Q: Which surface of the target does this antibody Fv cover?

A: The target is a PadR family transcriptional regulator from a Candidatus Bathyarchaeota archaeon. VH lies along a helix bearing both charged and nonpolar side chains, while VL covers the start of that helix, the adjacent strands and a loop. All structures and binding effects here are computed, not measured.

Q: The target sequence is: MDLLILVEISRTPLISGYDIIVAFQRKFNLFISPGTVYSTLYRLERDGLIRGEERKRKRVYILTSKGEEFVRRISILQENFNFILSKILVKAR

The starting Fv is: VH: QVQLQESGGGLVNLGGSMTLSCVASGFDEDYYYDSWVRQTPEKTLELVAAINDKGSTTYYPDTLKGRVTISRDNAKKTLYLQMSSLNFEDTALYYCARRPWLSSYITYWGQGTTVTVSS VL: DIELTQSPPSLPVSLGDQVSISCRSSQSLESSNGYTLVHWYLQKPGQSPKLVIYKTFMRASGVPDRFSGSGSGTDFTLKISRVAAEDLGLYFCSQLHGGSITFGSGTKLEIK

How are variants numbered and compared?

A: Numbering is sequential along each chain. Each variant is built on, and compared with, the best design so far, called the reference.

Q: What does VL F57Y do?

A: VL F57, in CDR-L2, rests against target E53. The variant is predicted to bind far worse and is dropped. It has no reliable pose, so a poor fit for the added hydroxyl is only a guess.

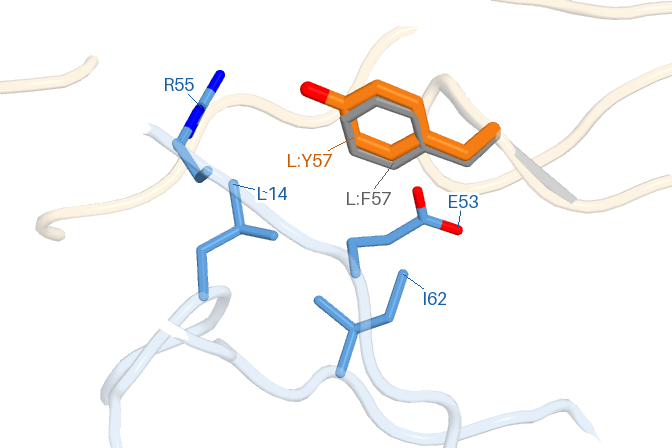
VL F57Y overlaid on the reference pose near target E53 and I62, with the old side chain gray, the new one orange and target residues blue. Each close-up shows one of several predicted models, with close polar atoms joined by dashes; the text counts only contacts that most of the models share.

Q: What about VH Y105K?

A: VH Y105, in CDR-H3, lies against target E68 and hydrogen-bonds to it. The change is computed to be strongly unfavorable, so tyrosine stays. No dependable pose emerges, but a complementary charge apparently cannot replace the ring and its hydroxyl.

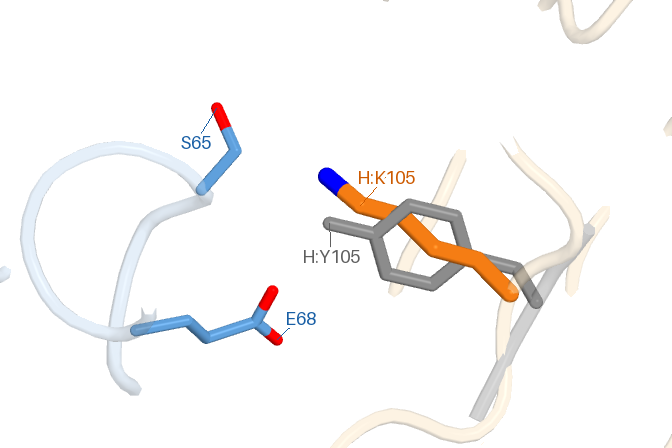
VH Y105K overlaid on the reference pose beside target S65 and E68.

Q: And VL Y35I+T56N+M58L?

A: VL Y35, in CDR-L1, contacts target L14. In CDR-L2, T56 has no steady partner and M58 touches target R51, I62 and T64. This variant is predicted to bind better and becomes the reference. VL I35 grazes target P13 and L14, VL N56 remains unengaged, and VL L58 keeps only target R51. Meanwhile, VL N33 gains a hydrogen bond to the target P13 backbone, and VL K55 and F57 meet target I62. Shorter side chains may let their neighbors settle closer, though no single change can take the credit.

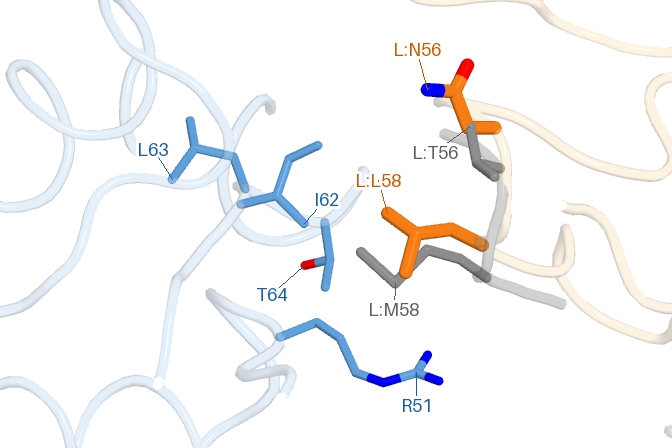
VL T56N+M58L near target R51, I62, L63 and T64.

Q: How does VH W101F fare?

A: VH W101, in CDR-H3, contacts target R72 and S75, and its backbone hydrogen-bonds to R72. The change is predicted to be neutral and is not kept. Phenylalanine loses S75 but preserves both R72 interactions, while VH L102 shifts from target E68 to R72. A smaller ring seems sufficient.

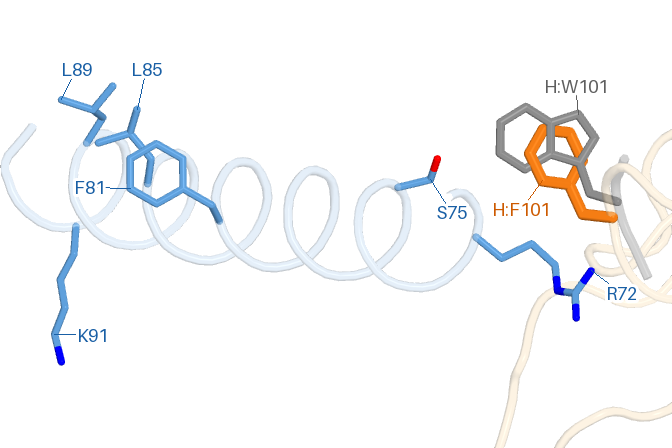
VH W101F with nearby target residues, including R72 and S75.

Q: What happens with VH D30Y?

A: VH D30, in CDR-H1, sits against target I76. The change is expected to enhance affinity and is carried forward. Tyrosine keeps that contact and adds target R73. A ring plausibly suits isoleucine and the nonpolar stem of arginine better than a short carboxylate does.

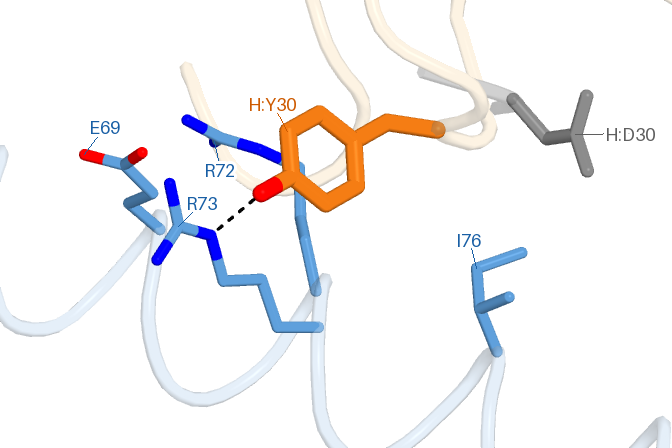
VH D30Y near target R72, R73 and I76.

Q: And VL G98E?

A: VL G98, in CDR-L3, makes no lasting target contact. The variant is predicted to bind about equally well, and glycine stays. Glutamate finds no partner either, which probably explains the result.

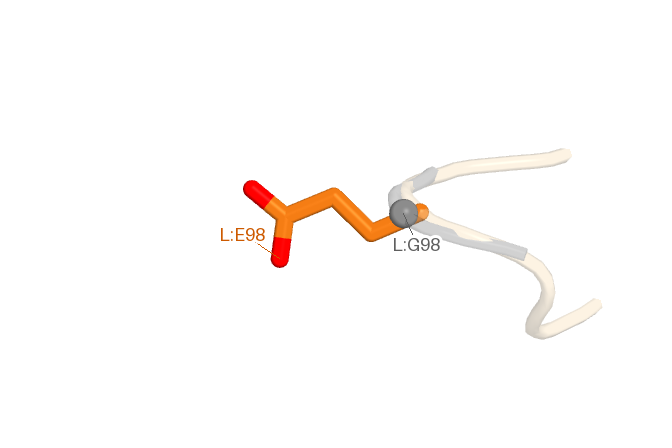
VL G98E, with no target residue close enough to draw.

Q: What about VH I106L + VL I35Y+L58M?

A: VH I106 has no steady target contact, VL I35 touches target L14, and VL L58 touches target R51. The combination is predicted to be strongly deleterious and is discarded. Its pose is uncertain. Undoing two earlier VL changes may be responsible, but their effect cannot be separated from that of VH I106L.

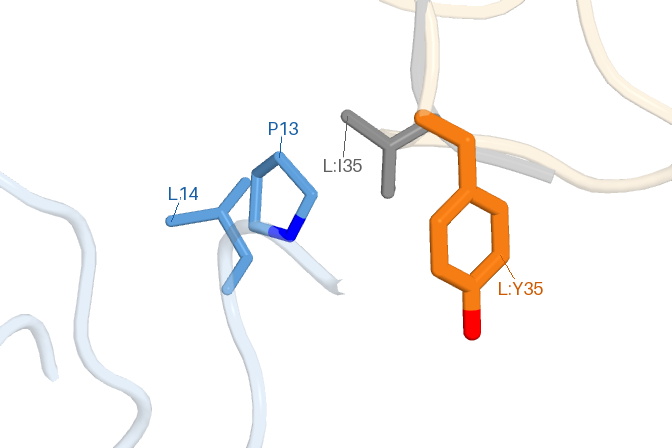
VL I35Y overlaid on the reference pose near target P13 and L14.

Q: What does VH Y31R do?

A: VH Y31, in CDR-H1, lies against target I76 and E79 and hydrogen-bonds to E79. The change is computed to be favorable, giving a new reference. Arginine holds no steady target contact, although VL F57 gains one with target R51. Longer-range attraction to E79 is possible, but the contacts do not clearly explain the gain.

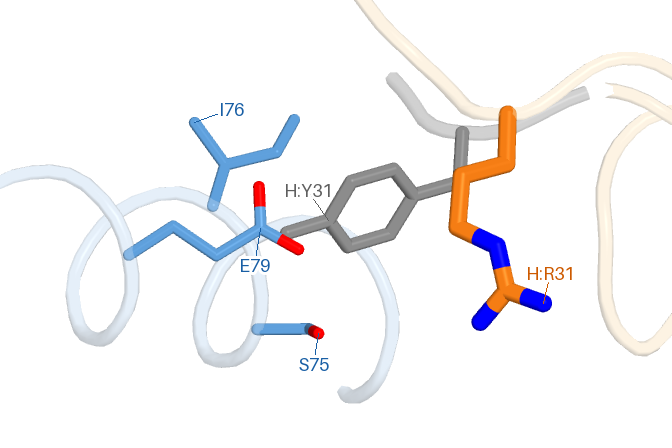
VH Y31R near target S75, I76 and E79.

Q: And VH Y30S+W101Y + VL G98R?

A: VH Y30 now touches target R72 and I76, VH W101 engages target R72 and S75, and VL G98 has no partner. The set is predicted to be neutral and is not adopted. Serine only brushes I76, tyrosine retains the packing and backbone bond with R72, and the new arginine stays unengaged. VH L102 gains target R72, while VL F57 loses target R51. Losses and gains may cancel.

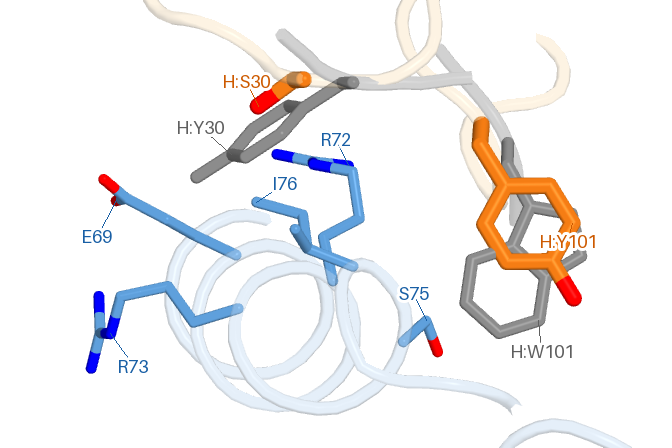
VH Y30S+W101Y near target R72, S75 and I76.

Q: How does VH L102F fare?

A: VH L102, in CDR-H3, rests on target V71. The change is expected to reduce affinity sharply, so leucine stays. Phenylalanine lies against target E68 instead. Target R72 gains a salt bridge with VH D28 but loses its packing with VH P100 and its hydrogen bonds with VH S103 and the VH W101 backbone. The bulkier ring seems to disturb the loop's hold on the helix.

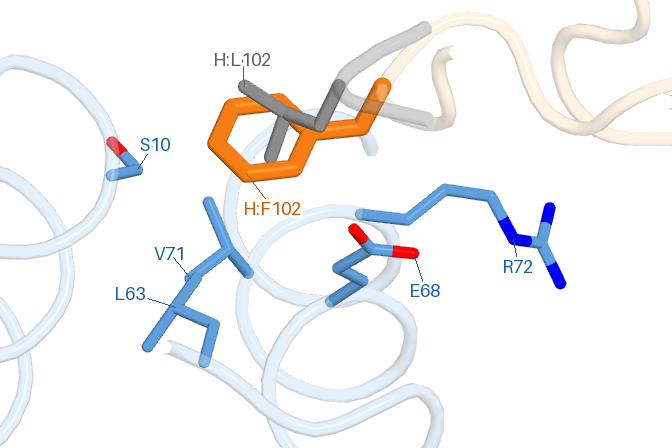
VH L102F near target E68, V71 and R72.

Q: What about VH E29D?

A: VH E29, in CDR-H1, only skims target I76. Predicted binding is essentially unchanged, and the reference stands. Aspartate skims the same residue, suggesting that the acid's length matters little at this edge.

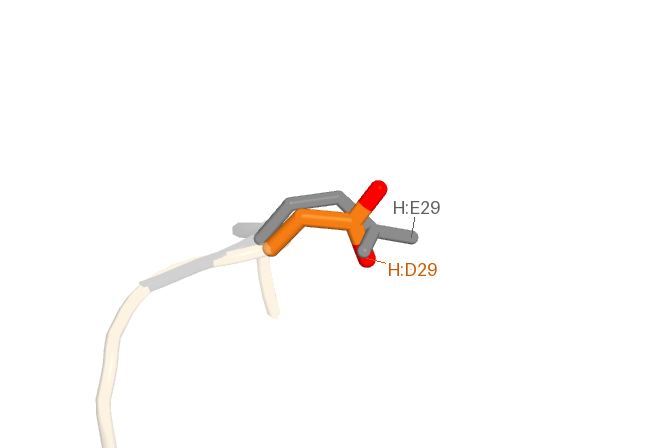
VH E29D, with no target residue within drawing range.

Q: And VL K55I?

A: VL K55, in CDR-L2, touches target I62, hydrogen-bonds to the target L63 backbone and forms a salt bridge with target E68. The variant is predicted to bind much worse and is set aside. No trustworthy pose results, but isoleucine's side chain can make neither polar interaction, a likely cause.

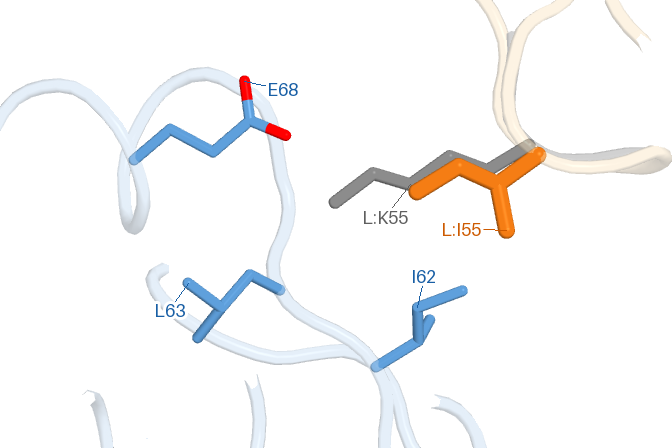
VL K55I overlaid on the reference pose near target I62, L63 and E68.

Q: What happens with VL S31N?

A: VL S31, in CDR-L1, has no stable target contact. The change is predicted to be neutral and is not retained. Asparagine is also unengaged, and VL N33 loses its hydrogen bond to the target P13 backbone, so that bond may contribute little.

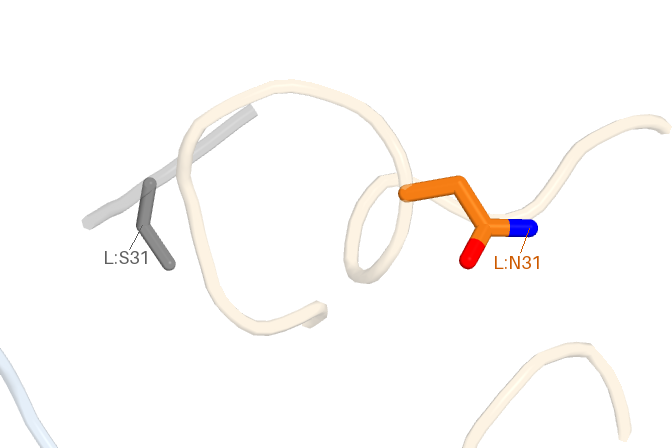
VL S31N, with the reference overlaid on the variant's pose and no target residue near enough to draw.

Q: What about VH Y30D + VL K55R+L58H?

A: VH Y30 contacts target R72 and I76, VL K55 links target I62, L63 and E68, and VL L58 meets target R51. The combination is computed to be highly unfavorable and is rejected. It cannot be placed reliably. Arginine keeps the charge yet may not fit lysine's site, though either other change could be responsible.

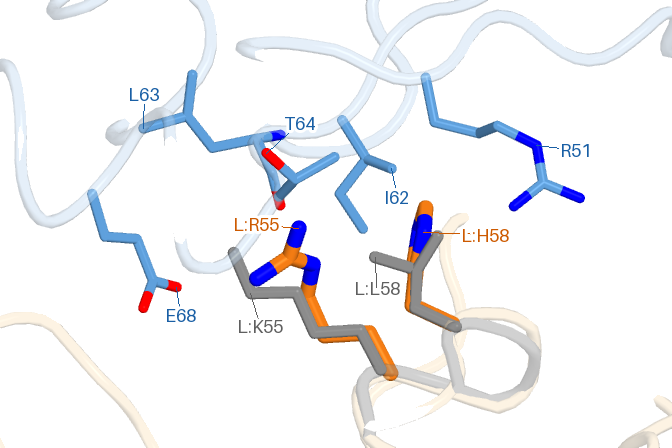
VL K55R+L58H overlaid on the reference pose near target R51, L63 and E68.

Q: What does VH Y105K do on the present reference?

A: VH Y105 still lies against target E68 and hydrogen-bonds to it. The change is again predicted to be strongly deleterious and is dropped. Here lysine forms a salt bridge with E68 and a hydrogen bond with target S65, and VH L102 gains target R72. However, VH S103 loses its hydrogen bonds to target E68 and R72. Tyrosine may support a local network worth more than the new charge pair.

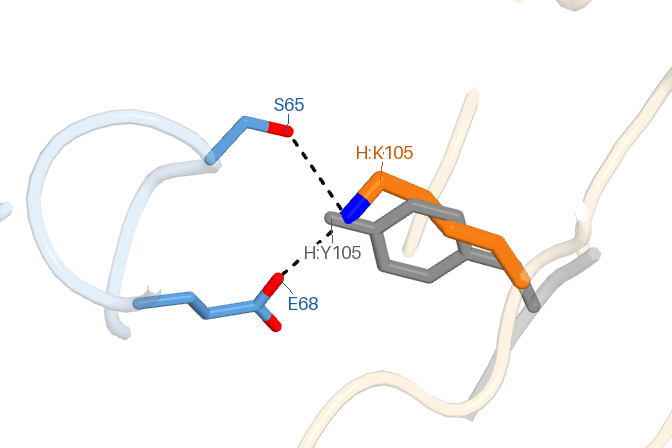
VH Y105K beside target S65 and E68.

Q: And VH Y30V+W101Q+Y105N?

A: These aromatics line the helix: VH Y30 on target R72 and I76, VH W101 on target R72 and S75, and VH Y105 on target E68. The variant is predicted to bind far worse and is not kept. No convincing pose is found. Removing all three rings probably costs too much packing, but their separate shares are unknown.

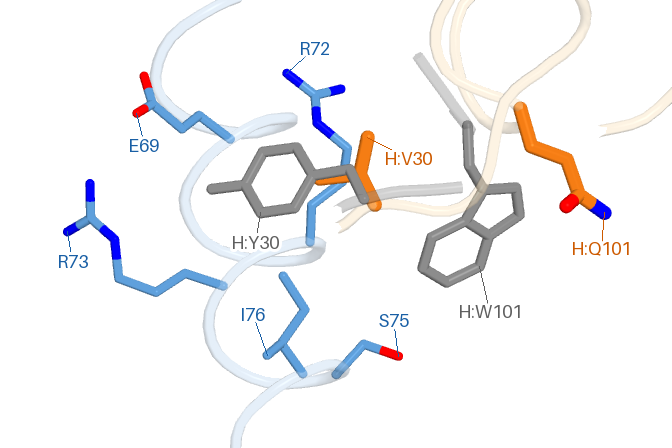
VH Y30V+W101Q overlaid on the reference pose near target R72, S75 and I76.

Q: How does VL Y54W fare?

A: VL Y54, a framework residue, lies against target T64 and S65, with hydrogen bonds to the S65 backbone and side chain. The change is expected to reduce affinity greatly, so tyrosine stays. The pose is unresolved, but tryptophan lacks the hydroxyl and may be too large for the start of the helix.

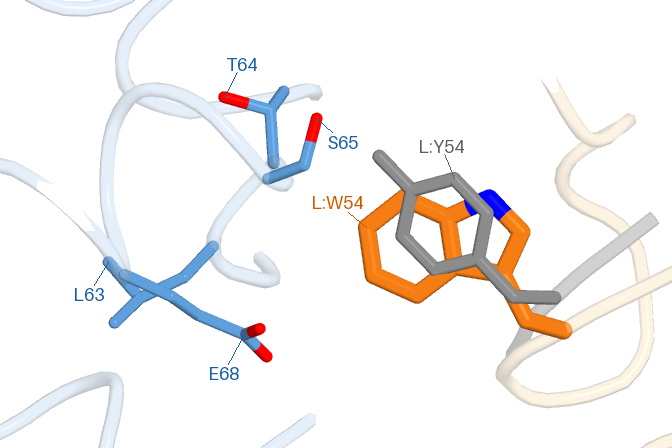
VL Y54W near target T64, S65 and E68.

Q: What about VH Y105R + VL S32N+L58M?

A: VH Y105 engages target E68, VL S32 brushes target R11 and T12, and VL L58 touches target R51. The variant is predicted to bind worse, and the reference stands. Arginine makes a salt bridge with E68 and a hydrogen bond with target S65, asparagine has no steady partner, and methionine adds target T64.

Target R72 trades its hydrogen bonds with VH S103 and the VH W101 backbone for one with the VH Y30 backbone and a salt bridge with VH D28. Target S75 passes from VH W101 to VH Y30. The partial resemblance to VH Y105K implicates the arginine, although it is not tested alone.

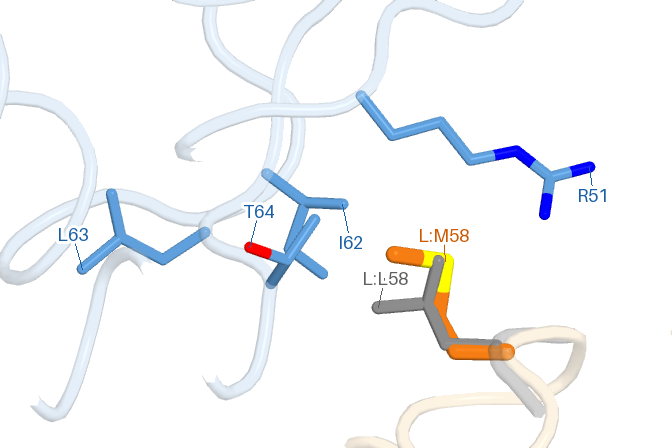
VL L58M near target R51, I62 and T64.

Q: Which design is best overall?

A: The one carrying VH D30Y+Y31R and VL Y35I+T56N+M58L. It is predicted to bind far better than the start, with a confidently modelled interface.

Its sequence is: VH: QVQLQESGGGLVNLGGSMTLSCVASGFDEYRYYDSWVRQTPEKTLELVAAINDKGSTTYYPDTLKGRVTISRDNAKKTLYLQMSSLNFEDTALYYCARRPWLSSYITYWGQGTTVTVSS VL: DIELTQSPPSLPVSLGDQVSISCRSSQSLESSNGITLVHWYLQKPGQSPKLVIYKNFLRASGVPDRFSGSGSGTDFTLKISRVAAEDLGLYFCSQLHGGSITFGSGTKLEIK

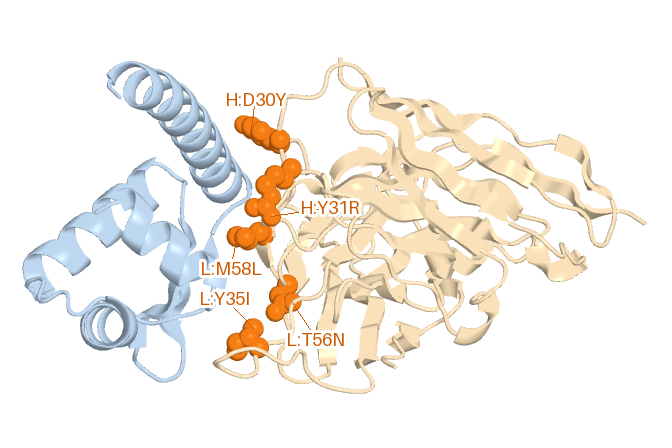
The final complex, with the target pale blue, the binder pale orange and side chains that differ from the start as orange spheres.

Q: What does this target want from a binder?

A: The predictions favor an intact network around target E68 and R72: lysine at VL 55, tyrosine at VH 105, serine at VH 103, proline at VH 100 and an aromatic at VH 101, whose backbone bonds to R72. Along the same helix, they favor tyrosine at VL 54 on target S65, leucine at VH 102 on target V71, and tyrosine over aspartate at VH 30 on target I76.

Over the strands and loop, they favor phenylalanine at VL 57 and compact nonpolar residues at VL 35 and 58, the latter pair supported only together with VL N56. Arginine is preferred to tyrosine at VH 31 for unclear reasons, while the changes tried at VH 29, VL 31 and VL 98 make little predicted difference.

They argue against extra bulk at VH 102, VL 54 or VL 57, removing the charge at VL 55, and replacing VH Y105 with a basic residue, even when that creates a salt bridge.